Side-chain changes in a minibinder against a Fibrobacter cytoplasmic protein

The target was a cytoplasmic protein from an unclassified Fibrobacter, possibly a single domain of it.

Target sequence: MTILLYMNFDELHKLSFKNRGVLSTATQCGCFYCKRLFAPSEITEWTDDGEETALCPYCSIDSVIPNLDNTLNAELLETMNQKFF

Starting binder sequence: NNEIEEKLLKDYIEIMKSQIFKFRRLENMGEEEAMEGAAESMKELVREFLEEVKSKEKREEFKEMLKEALKENEGRPSLEKVIRELIEIVDQ

Predicted structure:
């Protein structure tokens, strides 16, 4: 728990890359480009890099991160959007 | 210690690859304002890397990854420019 509370945004960004495995066990995820929350089951397209990185089903940007430990919410997506875009 | 810097190097390489990949998608979709923000974020990542990793050998390894990315992305003038700027920052 404490480790997740102190995980920096760079580590969250890393979870948006080659994330098929992590997303297969998540029940919620979100895109920090369009800032929408959704179920991983809505993901239908993956990148050309071996189909390991999710594309957001709404905006097509490869910025999908899983909800870990109930920390994902709209405010986190907004912060990530502002830091990386 | 050397093991800590090796892990940091690997982490920064993976994060940078992720940022390069997202820049390409923004470019493909014509999202120019977001491309500018992404470019600034990539430069900040290099500065963070240089604060955390002091080894010349590991800095050269990071730079070699950027040179490979430059070759892999020939034909993308905006991304090529950004990657060249990142290499210049590493060389400071």
């Amino acid at each position: 728990m404490t480790i997740l509370l102190y995980m920096n945004f760079d580590e969250l960004h890393k979870l948006s890359f080659k994330n098929r495995g992590v997303l297969s066990t998540a029940t919620q995820c979100g895109c920090f480009y369009c800032k929408r929350l959704f179920a991983p089951s809505e993901i239908t397209e993956w990148t050309d890099d071996g189909e390991e990185t999710a594309l957001c089903p709404y905006c097509s940007i490869d910025s999908v991160i899983p909800n870990l430990d109930n920390t994902l919410n709209a405010e986190l997506l907004e912060t990530m959007n502002q830091k990386f875009f | 210690n050397n093991e800590i810097e090796e892990k940091l190097l690997k982490d920064y390489i993976e994060i940078m690859k992720s940022q390069i990949f997202k820049f390409r998608r923004l470019e493909n979709m014509g999202e120019e304002e977001a491309m500018e923000g992404a470019a600034e974020s990539m430069k900040e990542l290099v500065r963070e890397f240089l604060e955390e990793v002091k080894s010349k050998e590991k800095r050269e390894e990071f730079k070699e990854m950027l040179k490979e990315a430059l070759k892999e992305n020939e034909g993308r003038p905006s991304l090529e420019k950004v990657i060249r700027e990142l290499i210049e920052i590493v060389d400071q």

All structures and changes in binding described here were computed, and none was measured.

Trial 1. The binder's first helix was changed from Q to H at position 19, where the glutamine had only grazed the target's H13 and F84. The prediction was that this complex would form more readily, and the variant became the parent sequence. H19 rested against both target residues, probably because a flat ring suited their aromatic side chains better than a flexible amide did.

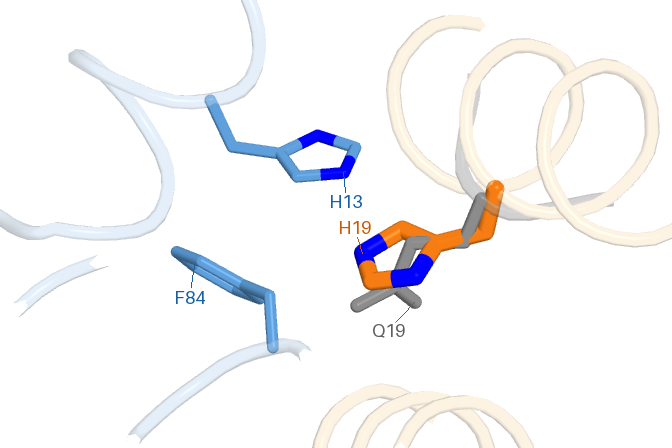
Q to H at position 19 beside the target's H13 and F84, with the old side chain gray, the new one orange and target residues blue. Throughout, dashed lines are the polar contacts of just the one model drawn; the description keeps to bonds found in a majority of the models.

Trial 2. E to N at position 48, in the second helix, replaced an acid that lay near the target's like-charged D10. The change was predicted to be neutral for binding and was not kept. N48 made only marginal contact with D10, which suggested that the apparent repulsion had cost little.

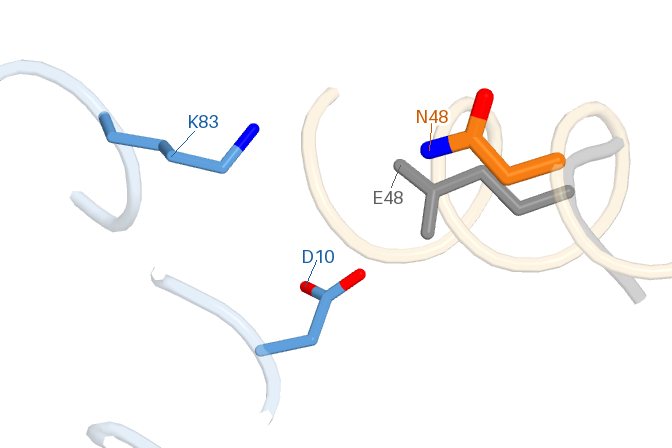
E to N at position 48, with the target's D10 and K83.

Trial 3. S to L at position 41 enlarged a second-helix residue that sat against the target's F84. With leucine in place, predicted binding fell sharply, and the change was dropped. No reliable bound arrangement emerged, so its contacts could not be read. One plausible explanation was that the space beside F84 was too tight for leucine.

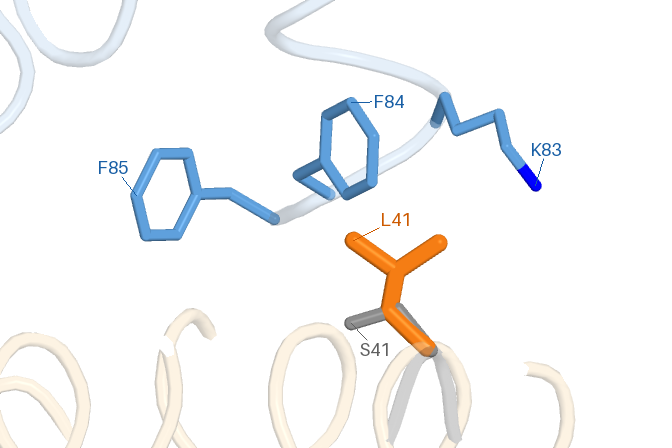
S to L at position 41, overlaid on the earlier design's pose, with the target's K83, F84 and F85.

Trial 4. E to K at position 31 reversed the charge of a binder loop residue that had touched and hydrogen-bonded to the target's Y33. By the model's reckoning, the variant was a stronger binder than the parent sequence, which it replaced. K31 lay against the target's I61 instead, and the salt bridge to the target's K14 passed from the binder's D11 to its E14. The gain may have come from this wider adjustment or from adding positive charge opposite a somewhat acidic target.

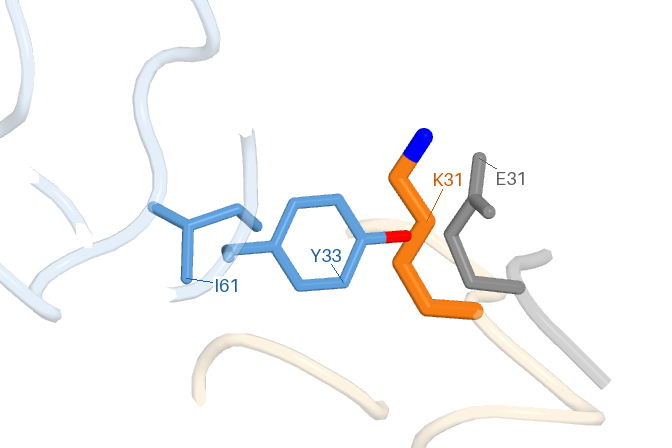
E to K at position 31, with the target's Y33 and I61.

Trial 5. R to K at position 25 altered a first-helix residue that lay along the target's L55 and D62 and hydrogen-bonded to the backbone of S60. The variant was expected to bind the target less well and was set aside. K25 touched S60 and I61 but lost the arginine's contacts with L55 and D62 and its hydrogen bond. Positive charge alone seemed insufficient without arginine's reach and broad hydrogen-bonding tip.

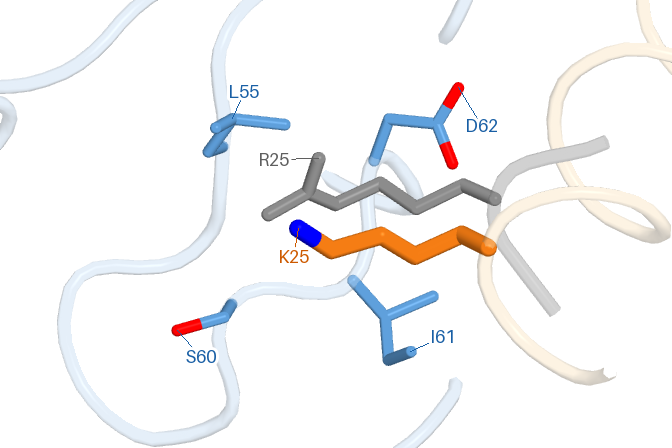
R to K at position 25, with the target's L55, S60, I61 and D62.

Trial 6. F to R at position 21 removed a first-helix ring that contacted the target's F17, T47 and D49. The complex was predicted to form more readily, and the change joined the parent sequence. R21 itself only brushed F17 and D62. Elsewhere, the binder's D11 regained the target's K14, while the binder's E14 moved to F17 and K18. Direct contacts at position 21 did not explain the gain, though a positive charge may have suited the nearby target acids.

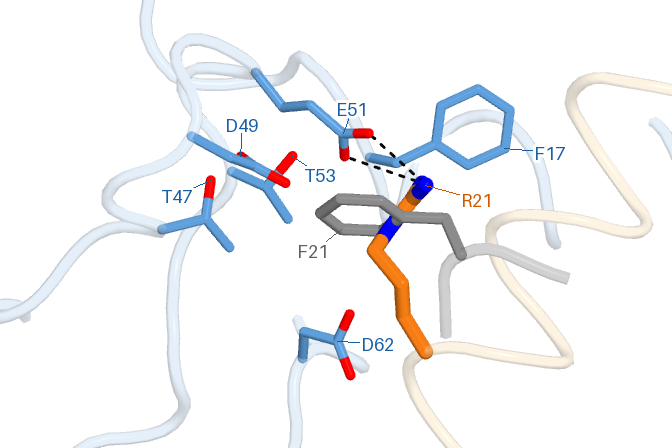
F to R at position 21, with target residues including F17, T47, D49 and D62.

Trial 7. Y to T at position 12 shortened a first-helix residue that was in faint contact with the target's D10. The change was neutral for predicted binding, and the parent sequence stood. T12 had no lasting contact with the target, so the tyrosine had probably contributed little to the interface.

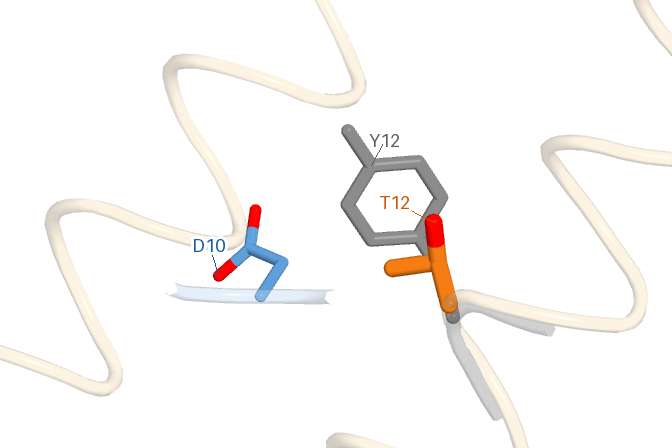
Y to T at position 12, with the target's D10.

Trial 8. E to H at position 44 replaced a second-helix acid that only just reached the target's K83. With histidine there, modelled binding fell, and the change was not kept. H44 formed a hydrogen bond to K83, but that may have been a poor exchange for the glutamate's longer-range attraction to the lysine.

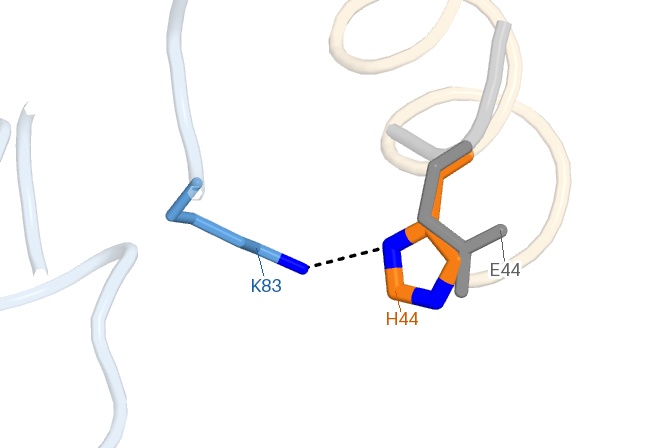
E to H at position 44, with the target's K83.

Trial 9. E to K at position 48 reversed the binder's charge next to the target's D10. The model rated the variant about as good a binder as the parent sequence, which was retained. K48 formed a salt bridge with D10 but also approached the target's positive K83, and the two effects may have cancelled. Together with trial 2, this suggested that charge mattered little here.

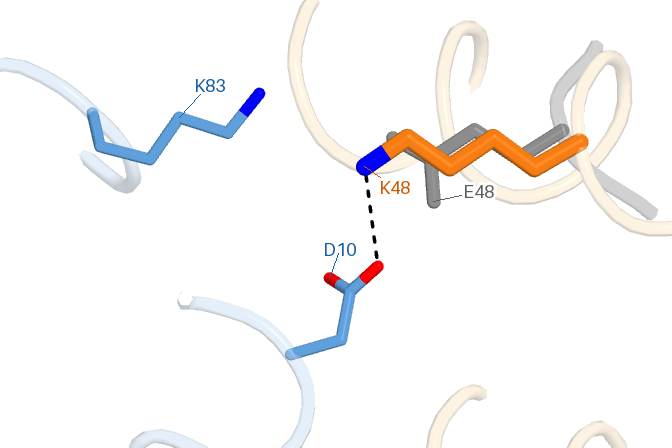
E to K at position 48, with the target's D10 and K83.

Trial 10. R to E at position 21 reversed the charge of a binder residue in light contact with the target's F17 and D62. The variant was predicted to bind less well and was discarded. E21 sat near the target's acidic D49, and the binder's E14 traded its salt bridge with K18 for one with K14. Repulsion was a likely cause, consistent with the preference for arginine over phenylalanine in trial 6.

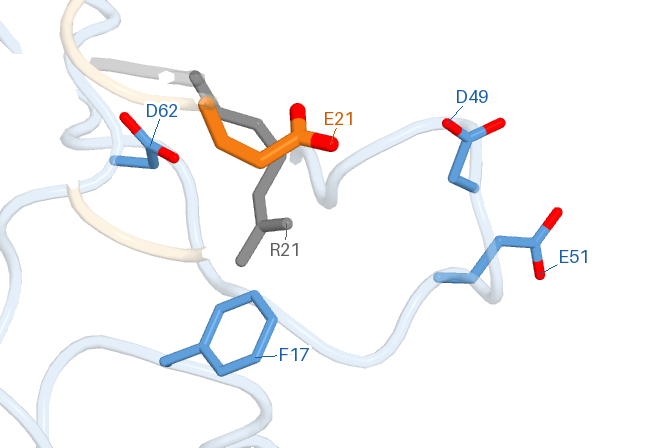
R to E at position 21, with the target's F17, D49, E51 and D62.

Trial 11. D to N at position 11 neutralized a first-helix residue that formed a salt bridge with the target's K14. The computed complex formed less readily, so the aspartate stayed. N11 hydrogen-bonded to the target's E11 and K14, while the binder's E14 shifted from K18 to K14 and its R25 lost a salt bridge with D62. Neutral hydrogen bonds apparently could not replace the original charge pairing, even with a new bridge from the binder's R21 to D49.

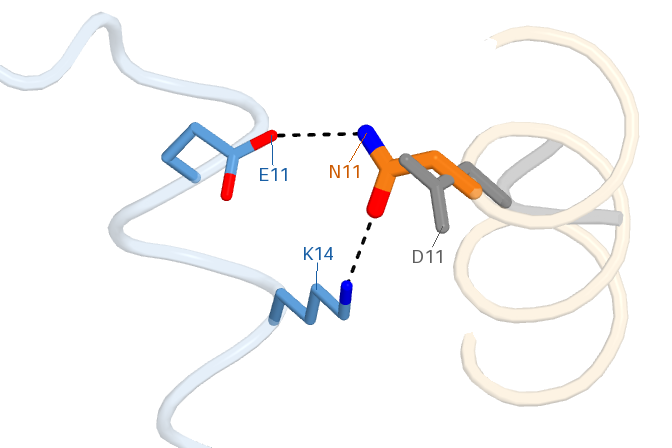
D to N at position 11, with the target's E11 and K14.

Trial 12. K to S at position 22 cut back a first-helix side chain that hydrogen-bonded to the target's S16 and the backbone of D62, and lay against D62 and S63. The change was strongly unfavorable for predicted binding and was dropped. S22 managed only a hydrogen bond to D62, and the binder's E14 and R25 both lost their salt bridges. Serine was probably too short to span the site, and losing that anchor seemed to loosen the neighboring contacts.

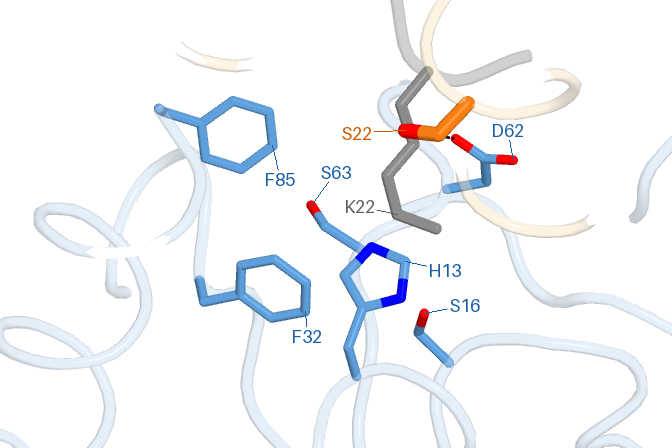
K to S at position 22, with target residues including S16, D62 and S63.

Trial 13. M to W at position 29 enlarged a first-helix residue resting on the target's I61. With tryptophan in place, predicted binding fell, and the methionine was retained. W29 touched both S60 and I61, but the binder's R25 exchanged its salt bridge with D62 for a hydrogen bond to the S60 backbone. The bulky ring may have nudged the arginine into a less useful position.

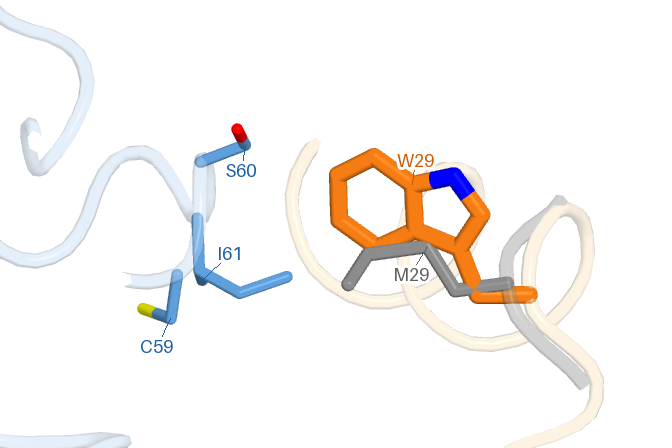
M to W at position 29, with the target's C59, S60 and I61.

Trial 14. S to V at position 41 put a small branched side chain in place of the binder serine beside the target's F84. The model ranked the variant a far weaker binder than the parent sequence, and it was set aside. V41 still touched F84, so the contacts did not explain the size of the loss. Since leucine had also fared badly, the site probably needed serine's small size, its polarity or both.

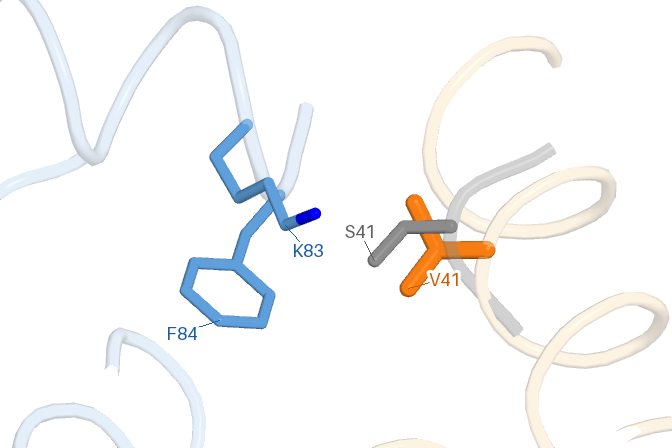
S to V at position 41, with the target's K83 and F84.

Trial 15. H to L at position 19 replaced the binder ring that lay against the target's H13 and F84. The variant was expected to bind worse and was not carried forward. L19 kept the contact with H13 but lost F84. Like the comparison with glutamine, this suggested that engaging both rings mattered more than hydrophobicity alone.

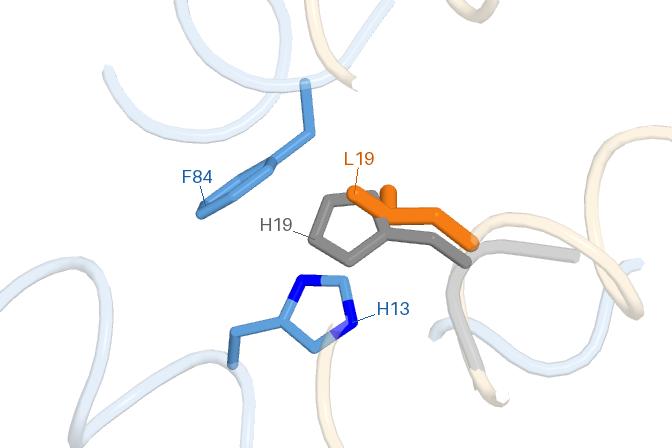
H to L at position 19, with the target's H13 and F84.

Trial 16. E to Y at position 14 replaced a first-helix acid that touched the target's F17 and formed a salt bridge with K18. The complex was predicted to form less readily, and the parent sequence stood. Y14 spread across the target's K14, F17 and K18 without pairing a charge, and the binder's R25 lost its bridge to D62. The added surface contact apparently did not repay those losses.

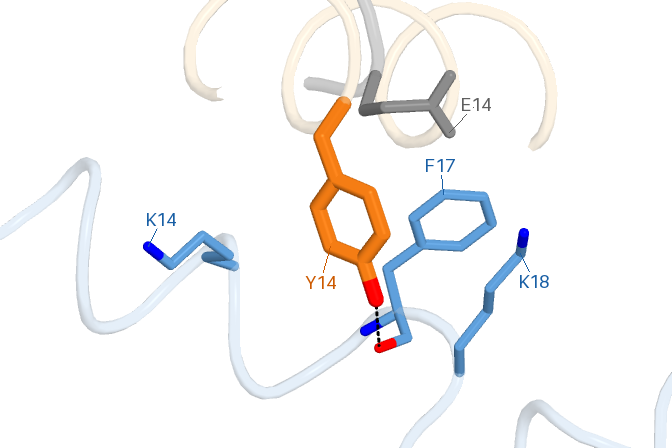
E to Y at position 14, with the target's K14, F17 and K18.

Trial 17. I to E at position 4 altered a residue near the start of the binder's first helix that had no persistent target contact. The change was predicted to be neutral for binding and was not kept. E4 also stayed clear of the target, which probably explained the lack of effect.

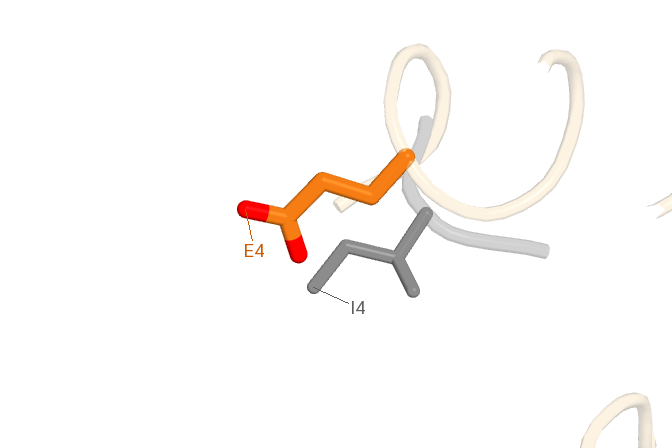
I to E at position 4, with no target residue near enough to be drawn.

The best design was the one reached in trial 6, carrying Q to H at position 19, E to K at position 31 and F to R at position 21. Its predicted binding was far better than that of the starting design, and its interface was modelled with confidence.

Final binder sequence: NNEIEEKLLKDYIEIMKSHIRKFRRLENMGKEEAMEGAAESMKELVREFLEEVKSKEKREEFKEMLKEALKENEGRPSLEKVIRELIEIVDQ

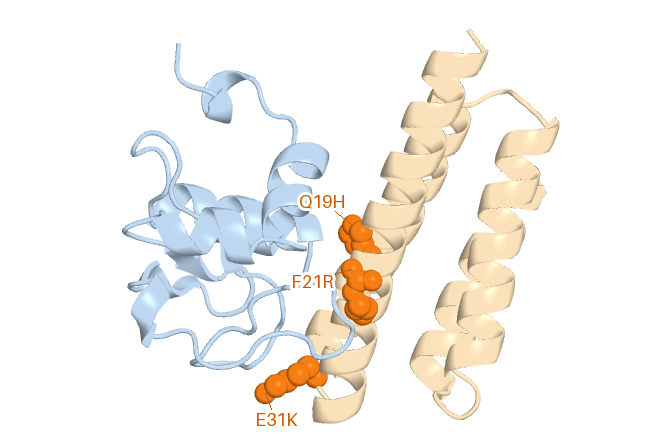
The final complex, with the target pale blue, the binder pale orange and the side chains that differ from the start as orange spheres.

The predictions favored an interface carried mainly by the binder's first helix. They called for acids at positions 11 and 14 to pair with the target's K14 and K18, and histidine at 19 against its H13 and F84. They also favored the long lysine at 22, reaching the target's S16 and D62, and arginine at 25, lying along L55 and I61 and pairing with D62. Methionine at 29 was preferred to a bulky ring beside I61, and serine at 41 was strongly preferred beside F84. Positive residues were favored at 21 and 31, although neither made a firm contact in the final model. The binder's I15 and S18 near the target's F17, L26 against Y33, I61 and F85, and A34 against Y33 completed the interface but were never varied.

The largest predicted losses came from shortening the binder's K22 or replacing its S41 with a larger hydrophobic residue. The predictions also argued against an acid at 21 and against giving up the acids at 11, 14 or 44, even for new hydrogen bonds or broader contact. Positions 4, 12 and 48 tolerated the changes tried.